Engineer: The target is a Rap1a immunity protein domain-containing protein from Methylobacteriaceae.

Target sequence: MERVMRSVFAIALVLCASQSHAQSKLSDVKKASELSAMCQPAASEAQKSYLAGFVTGAADASVGKHICLKDAVSTQQLVETFCSYLKAHPKNLNRPGGLLLGLAFSEAWPCKQ

Starting binder: NRIDFASPEEKERFLEMKLDEMEALMRRQAREFERLKAQGGSPEEQAALREAHAAAFSAKFGEMPRQLQN

Backbone model:
Amino acid sequence: MERVMRSVFAIALVLCASQSHAQSKLSDVKKASELSAMCQPAASEAQKSYLAGFVTGAADASVGKHICLKDAVSTQQLVETFCSYLKAHPKNLNRPGGLLLGLAFSEAWPCKQ
Amino acid sequence: NRIDFASPEEKERFLEMKLDEMEALMRRQAREFERLKAQGGSPEEQAALREAHAAAFSAKFGEMPRQLQN
């Protein structure tokens, strides 16, 4: 099942097709704690799909700036890296999820100087 | 942009300050986008603003000292 509600979260790109554009606002303020809840083994399929879309959309928008993904990095690796970061930084879970995702990926896949 | 921290607590406080700055940027960008939509901004204008916002966010993130990113 590929039809994840990805367009809801990805975020950096918002087409006028959605009348509310609330999805881009939600992406800007979606808290890391909400995303951390989706990391749990008991998370629903919809939550897991949302999280997968969130990390892949953000990775696509960020590659080549401060995050240098290897060719073989899978969606599962992106999710596991983000979720591990959230577990390790509980004091920051009230912050926007996209900010913590940027930190998590730049730590895991830094660009060479 | 090198910063010597006297303790792990000082490093954490500095990191929190920088995260506050980046969060404030994200919130300002969200308000700016809402204003564009309320003013009837075209899809092309919305896309251009998103690109500018992404560029500004990336530039701000890249200013963060490496000590705080590790």

Analyst: The structures, and whether each swap helps, hurts or preserves binding, are computed rather than measured.

Engineer: What does L19W do in the binder's first helix?

Analyst: It is predicted to weaken binding. Leu19 nestles against target Asn92, Arg95, Leu99 and Leu103, whereas the tryptophan design has no reliable placement. The double ring may be too bulky there.

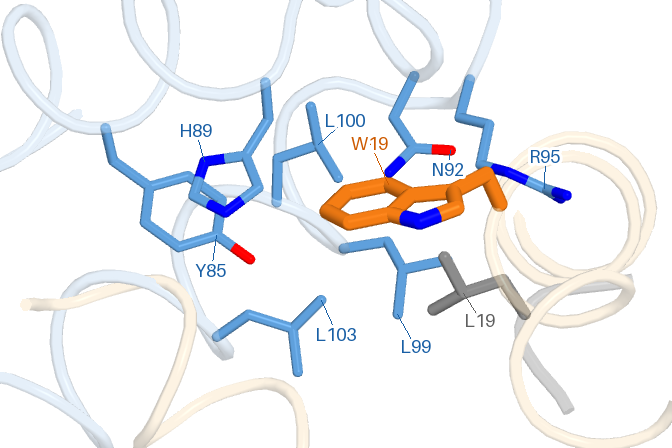
L19W overlaid on the earlier pose, with the old side chain gray, the new one orange, and target residues including Arg95, Leu99 and Leu103 blue. Dashes in these pictures mark polar contacts in a single prediction; the discussion ignores those that don't recur across predictions.

Engineer: And L19Y at the same spot?

Analyst: Computed binding goes down sharply. No dependable pose emerges to replace leucine's packing. Tyrosine is smaller than tryptophan yet fares worse, so shape or polarity probably matters as well as size.

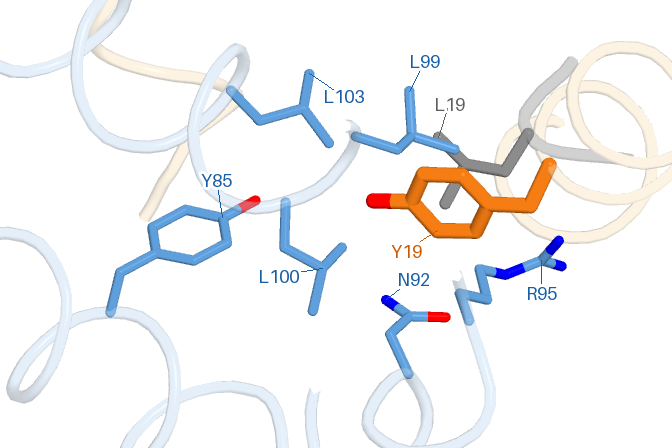
L19Y on the earlier pose, among target Asn92, Arg95, Leu99 and Leu103.

Engineer: What about F61R in the second helix?

Analyst: That is expected to reduce affinity. Binder Phe61 lies against target His66, Gly102 and Leu103, and with arginine the docking becomes uncertain. A charged group likely suits this largely nonpolar patch poorly.

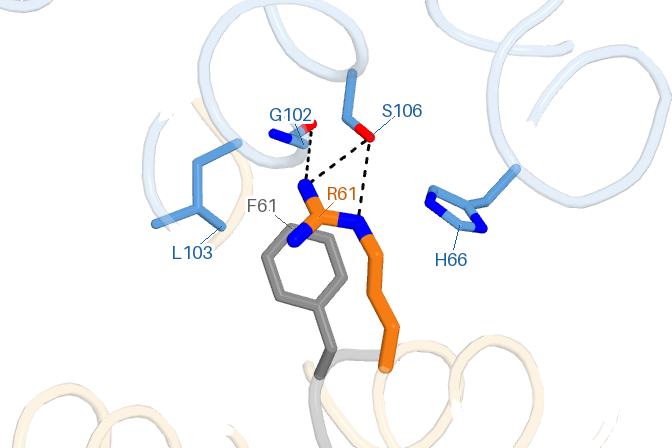
F61R beside target His66, Gly102 and Leu103.

Engineer: Back in the first helix, how does E23V fare?

Analyst: It is predicted to impair binding. Binder Glu23 forms a salt bridge with target Arg95 and rests on Pro96. Valine cannot pair with a charge, which may be why this design finds no convincing position.

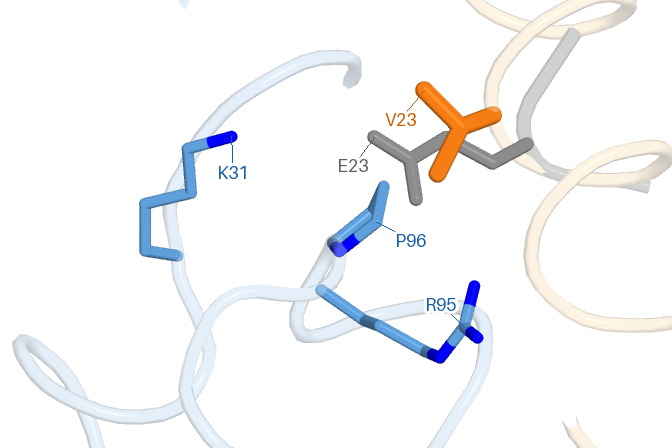
E23V superimposed on the earlier pose, near target Arg95 and Pro96.

Engineer: And D20M, one turn away?

Analyst: This swap is predicted to be very harmful. Binder Asp20 also pairs with target Arg95, and neutral methionine leaves the pose unresolved. That arginine appears to want several acidic partners.

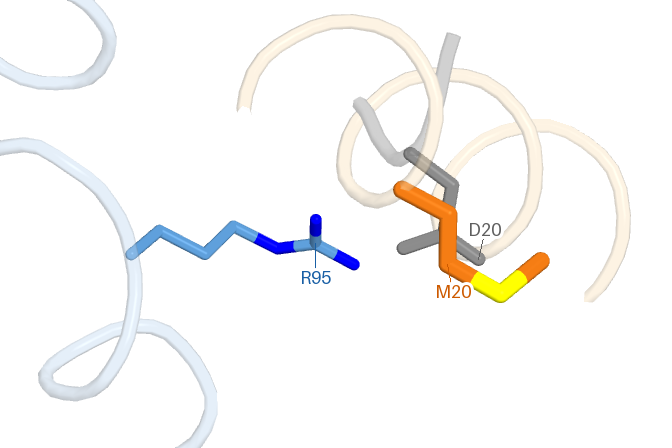
D20M on the earlier pose, with target Arg95.

Engineer: What happens with E12Y, earlier in that helix?

Analyst: It is expected to reduce affinity greatly. Binder Glu12 only grazes target Lys91, yet the tyrosine design cannot be placed reliably. So faint a contact doesn't explain so large a loss.

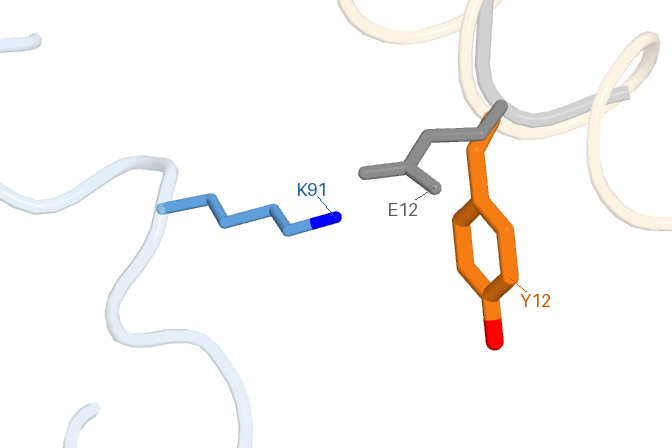
E12Y overlaid on the earlier pose, by target Lys91.

Engineer: How about K37F, toward the helix's far end?

Analyst: Computed binding goes down. Binder Lys37 has no consistent target partner, and the phenylalanine design's pose is uncertain, so contacts offer no explanation. The starting design remains the running best.

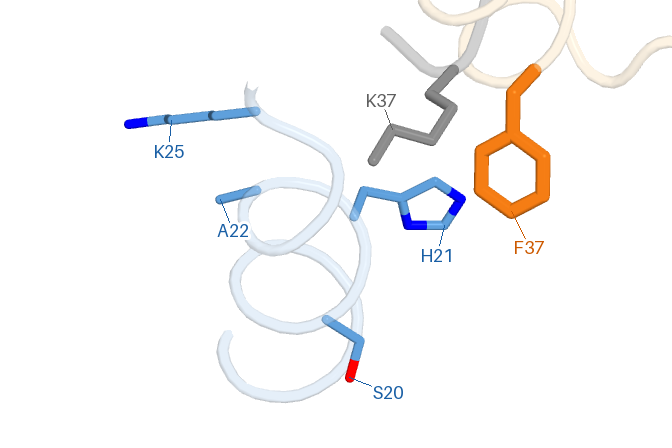
K37F with target Ser20, His21, Ala22 and Lys25.

Engineer: What does A30E do in the same helix?

Analyst: It is predicted to strengthen binding. Alanine makes no lasting contact, but glutamate reaches target Lys25 and Leu26 and hydrogen bonds to the Leu26 backbone, plausibly adding an anchor. Elsewhere, binder Arg27 no longer sits near the like charge of target Lys31, and binder Glu23 settles against target Arg95, though binder Glu16 loses its backbone hydrogen bond to that arginine. A30E is carried forward.

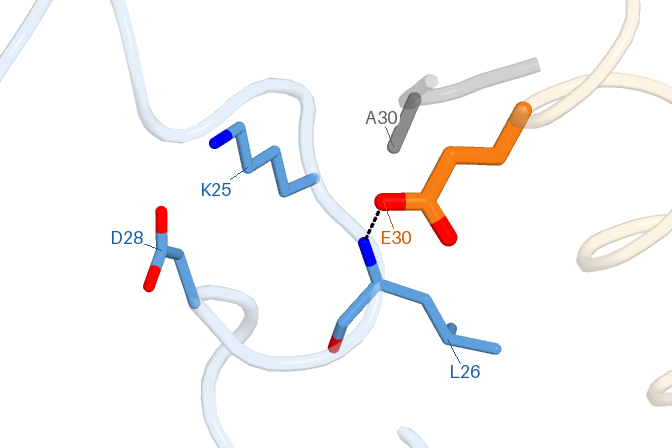
A30E beside target Lys25, Leu26 and Asp28.

Engineer: On that new running best, what about E12W/R50H, one swap in each helix?

Analyst: The pair is predicted to impair binding severely. Binder Glu12 skims target Lys91 and Asn92, and binder Arg50 hydrogen bonds to target Ser24. After the swaps, no trustworthy pose remains. This echoes E12Y, but either swap could be responsible.

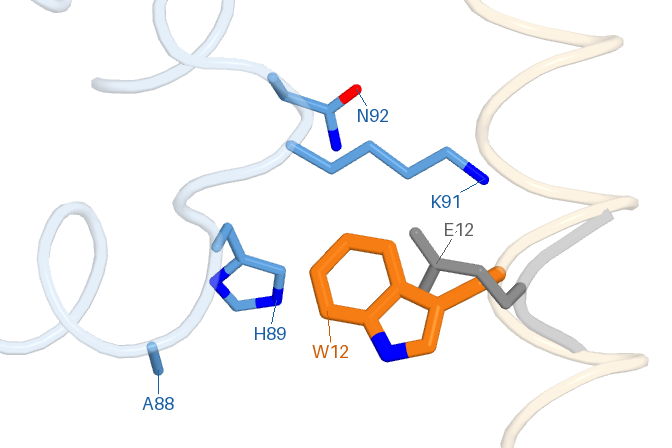
E12W on the earlier pose, near target His89, Lys91 and Asn92.

Engineer: And E23V/E34D, both in the first helix?

Analyst: Computed binding goes down steeply. Valine again removes a salt bridge to target Arg95, while binder Glu34 only brushes target Lys25 to begin with. The new pose is uncertain. E23V is suspect from its earlier result, though E34D may contribute.

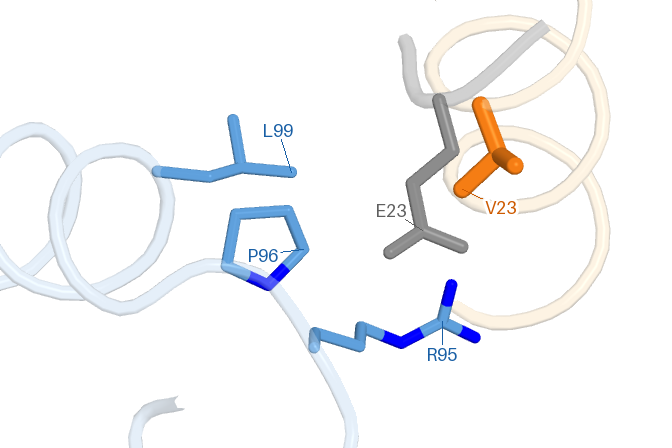
E23V overlaid on the earlier pose, with target Arg95, Pro96 and Leu99.

Engineer: What comes of M26F/P65Y, in the first and second helices?

Analyst: Together they are expected to reduce affinity. Binder Met26 spans target Leu26 and Pro96, whereas phenylalanine trades Pro96 for Lys25. Binder Tyr65 keeps proline's contact with target Ser106 and adds a hydrogen bond to its backbone, but binder Ser58 loses one to target His66. The losses apparently outweigh the gains, with neither swap isolated.

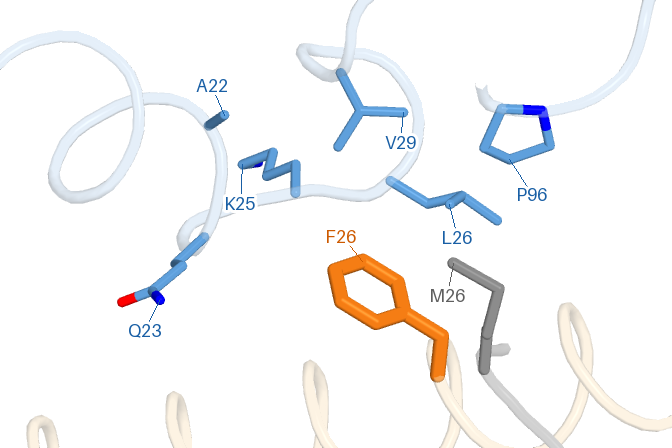
M26F among target Lys25, Leu26 and Pro96.

Engineer: What if R27E reverses a charge in the first helix?

Analyst: That is predicted to be harmful. Both side chains lean on target Leu26, and binder Glu12 even gains contact with target Lys91, so the contacts leave this result unexplained.

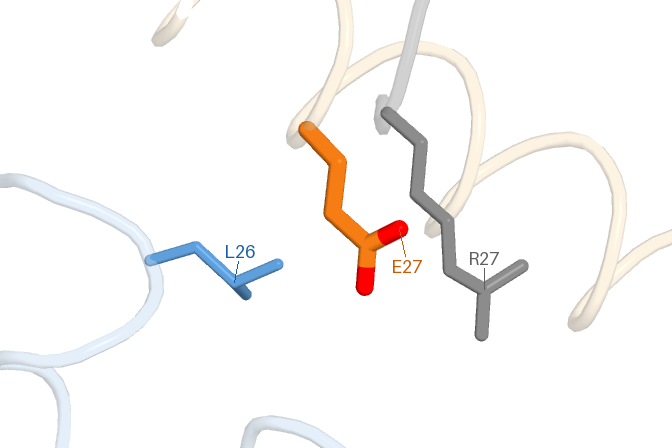
R27E next to target Leu26.

Engineer: How does E30Y compare with the running best?

Analyst: It is predicted to weaken binding. Tyrosine spreads over target Gln23 through Leu26, plus Val29, and hydrogen bonds to the backbone of Gln23 instead of Leu26. Glutamate's charge or its particular hydrogen bond may matter more than broad coverage.

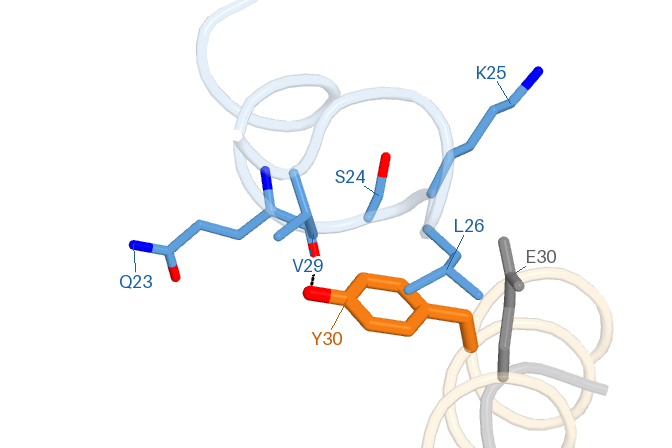
E30Y with target Gln23, Ser24, Lys25, Leu26 and Val29.

Engineer: And K11R, early in the first helix?

Analyst: This is expected to enhance affinity. Lysine has no stable partner, while arginine forms a salt bridge with target Glu107. The charge is unchanged, so the longer reach and forked tip probably make the difference. K11R joins A30E in the running best.

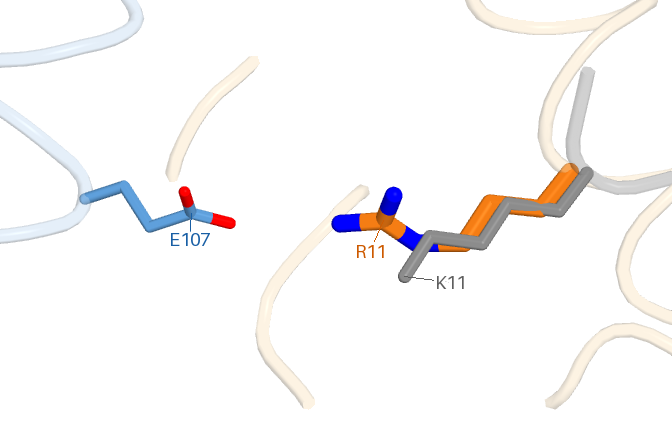
K11R beside target Glu107.

Engineer: What about S58D/P65A in the second helix?

Analyst: Computed binding goes up. Binder Asp58 retains serine's hydrogen bonds to target His66, including the backbone one, and now also presses against it. Binder Ala65 has only a glancing contact with target Ser106, where proline sat snugly. The closer fit at His66 may help, as may alanine's preference for helices, but their effects can't be separated. Both are carried forward.

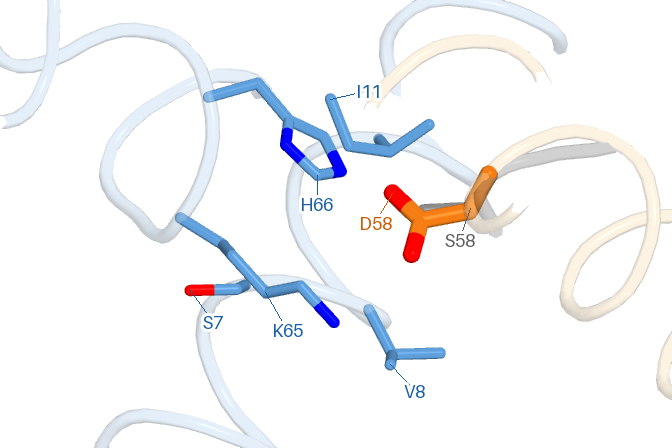
S58D near target Lys65 and His66, with the old binder overlaid on the new pose.

Engineer: What does F57V do next door?

Analyst: It is predicted to be harmless, leaving binding about the same. Phenylalanine just brushes target Leu99, and valine just brushes target Leu15, suggesting a peripheral position. Other shifts may cancel out: binder Glu12 gains a hydrogen bond to target His89, for example, while binder Glu16 loses its salt bridge to target Arg95. The running best keeps Phe57.

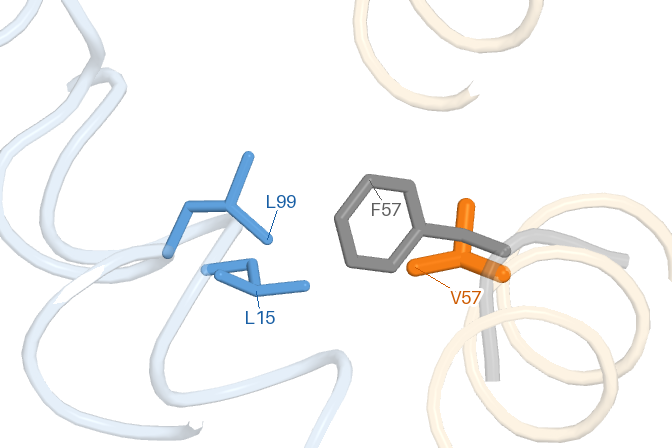
F57V with target Leu15 and Leu99.

Engineer: And F61A, a turn farther along?

Analyst: It is predicted to impair binding. The ring covers target His66, Leu99, Gly102 and Leu103, while alanine scarcely reaches His66. Binder Asp58 also exchanges its hydrogen bonds to that histidine for a salt bridge with target Lys65. Taken with F61R, this suggests the patch needs nonpolar bulk.

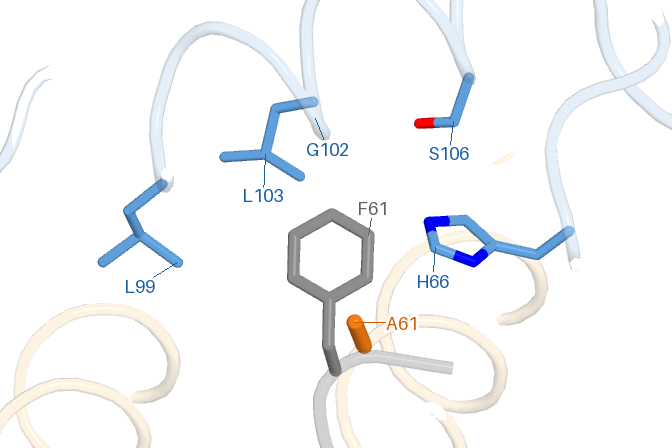
F61A facing target His66, Leu99, Gly102 and Leu103.

Engineer: How does R11Y/M22F fare in the first helix?

Analyst: It is expected to reduce affinity substantially. Binder Tyr11 hydrogen bonds to target Tyr85 and contacts His89 and Glu107, but the salt bridge is gone. Binder Phe22 meets target Leu99 as methionine does. Despite other new contacts, binder Glu16 loses its links to target Asn92 and Arg95. The lost charge pairs may be the cost, though neither swap can be singled out.

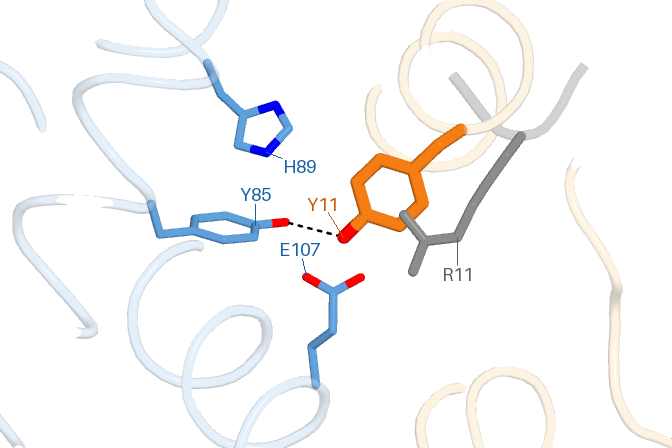
R11Y among target Tyr85, His89 and Glu107.

Engineer: What about L19M?

Analyst: Computed binding goes down. Methionine touches the same target residues as leucine, namely Asn92, Arg95, Leu99, Leu100 and Leu103, so contacts alone don't explain it. Given the tryptophan and tyrosine results, leucine's compact, branched shape seems to fit best.

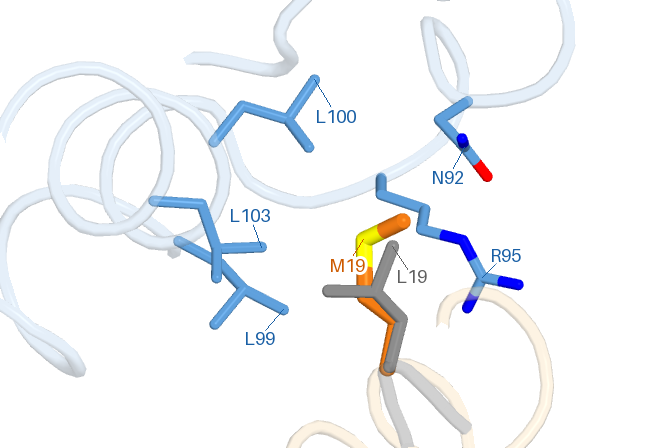
L19M amid target Asn92, Arg95, Leu99, Leu100 and Leu103.

Engineer: Which design is best overall?

Analyst: The one carrying K11R/A30E/S58D/P65A, which is predicted to improve binding greatly over the start and has a confidently modelled interface.

Final binder: NRIDFASPEERERFLEMKLDEMEALMRRQEREFERLKAQGGSPEEQAALREAHAAAFDAKFGEMARQLQN

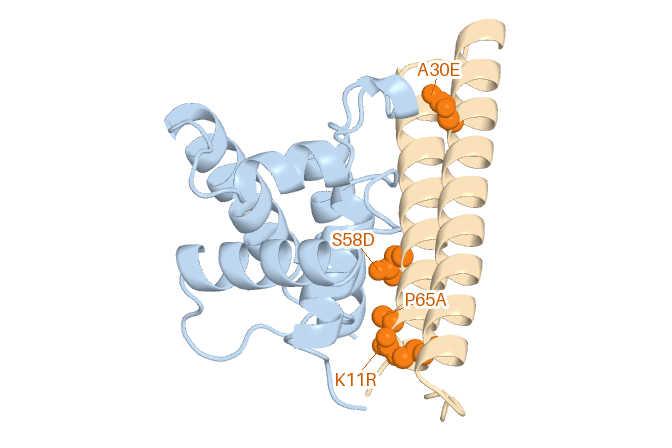
The whole final complex, with the target pale blue, the binder pale orange and side chains that differ from the start as orange spheres.

Engineer: So what does this target want from a binder?

Analyst: The predictions favor a nonpolar center against target Leu99 and Leu103, with leucine at binder position 19 and a large hydrophobic ring at 61, supported by binder Met22, Met26 and Met64. Beside it, they favor acids at binder positions 16, 20 and 23 around target Arg95.

At the edges, they favor binder Arg11 paired with target Glu107, binder Glu30 bonded to the target's Leu26 backbone, and binder Asp58 on target His66, accompanied by binder Ala65. The best design also keeps Arg50, which bonds to target Ser24.

They argue against aromatics or methionine at binder position 19, a small or charged residue at 61, tyrosine at 30, and hydrophobic replacements for the acids at 20 and 23. Even binder Glu12, Arg27 and Lys37 deserve caution, since the swaps tried there lower computed binding for reasons their contacts don't reveal.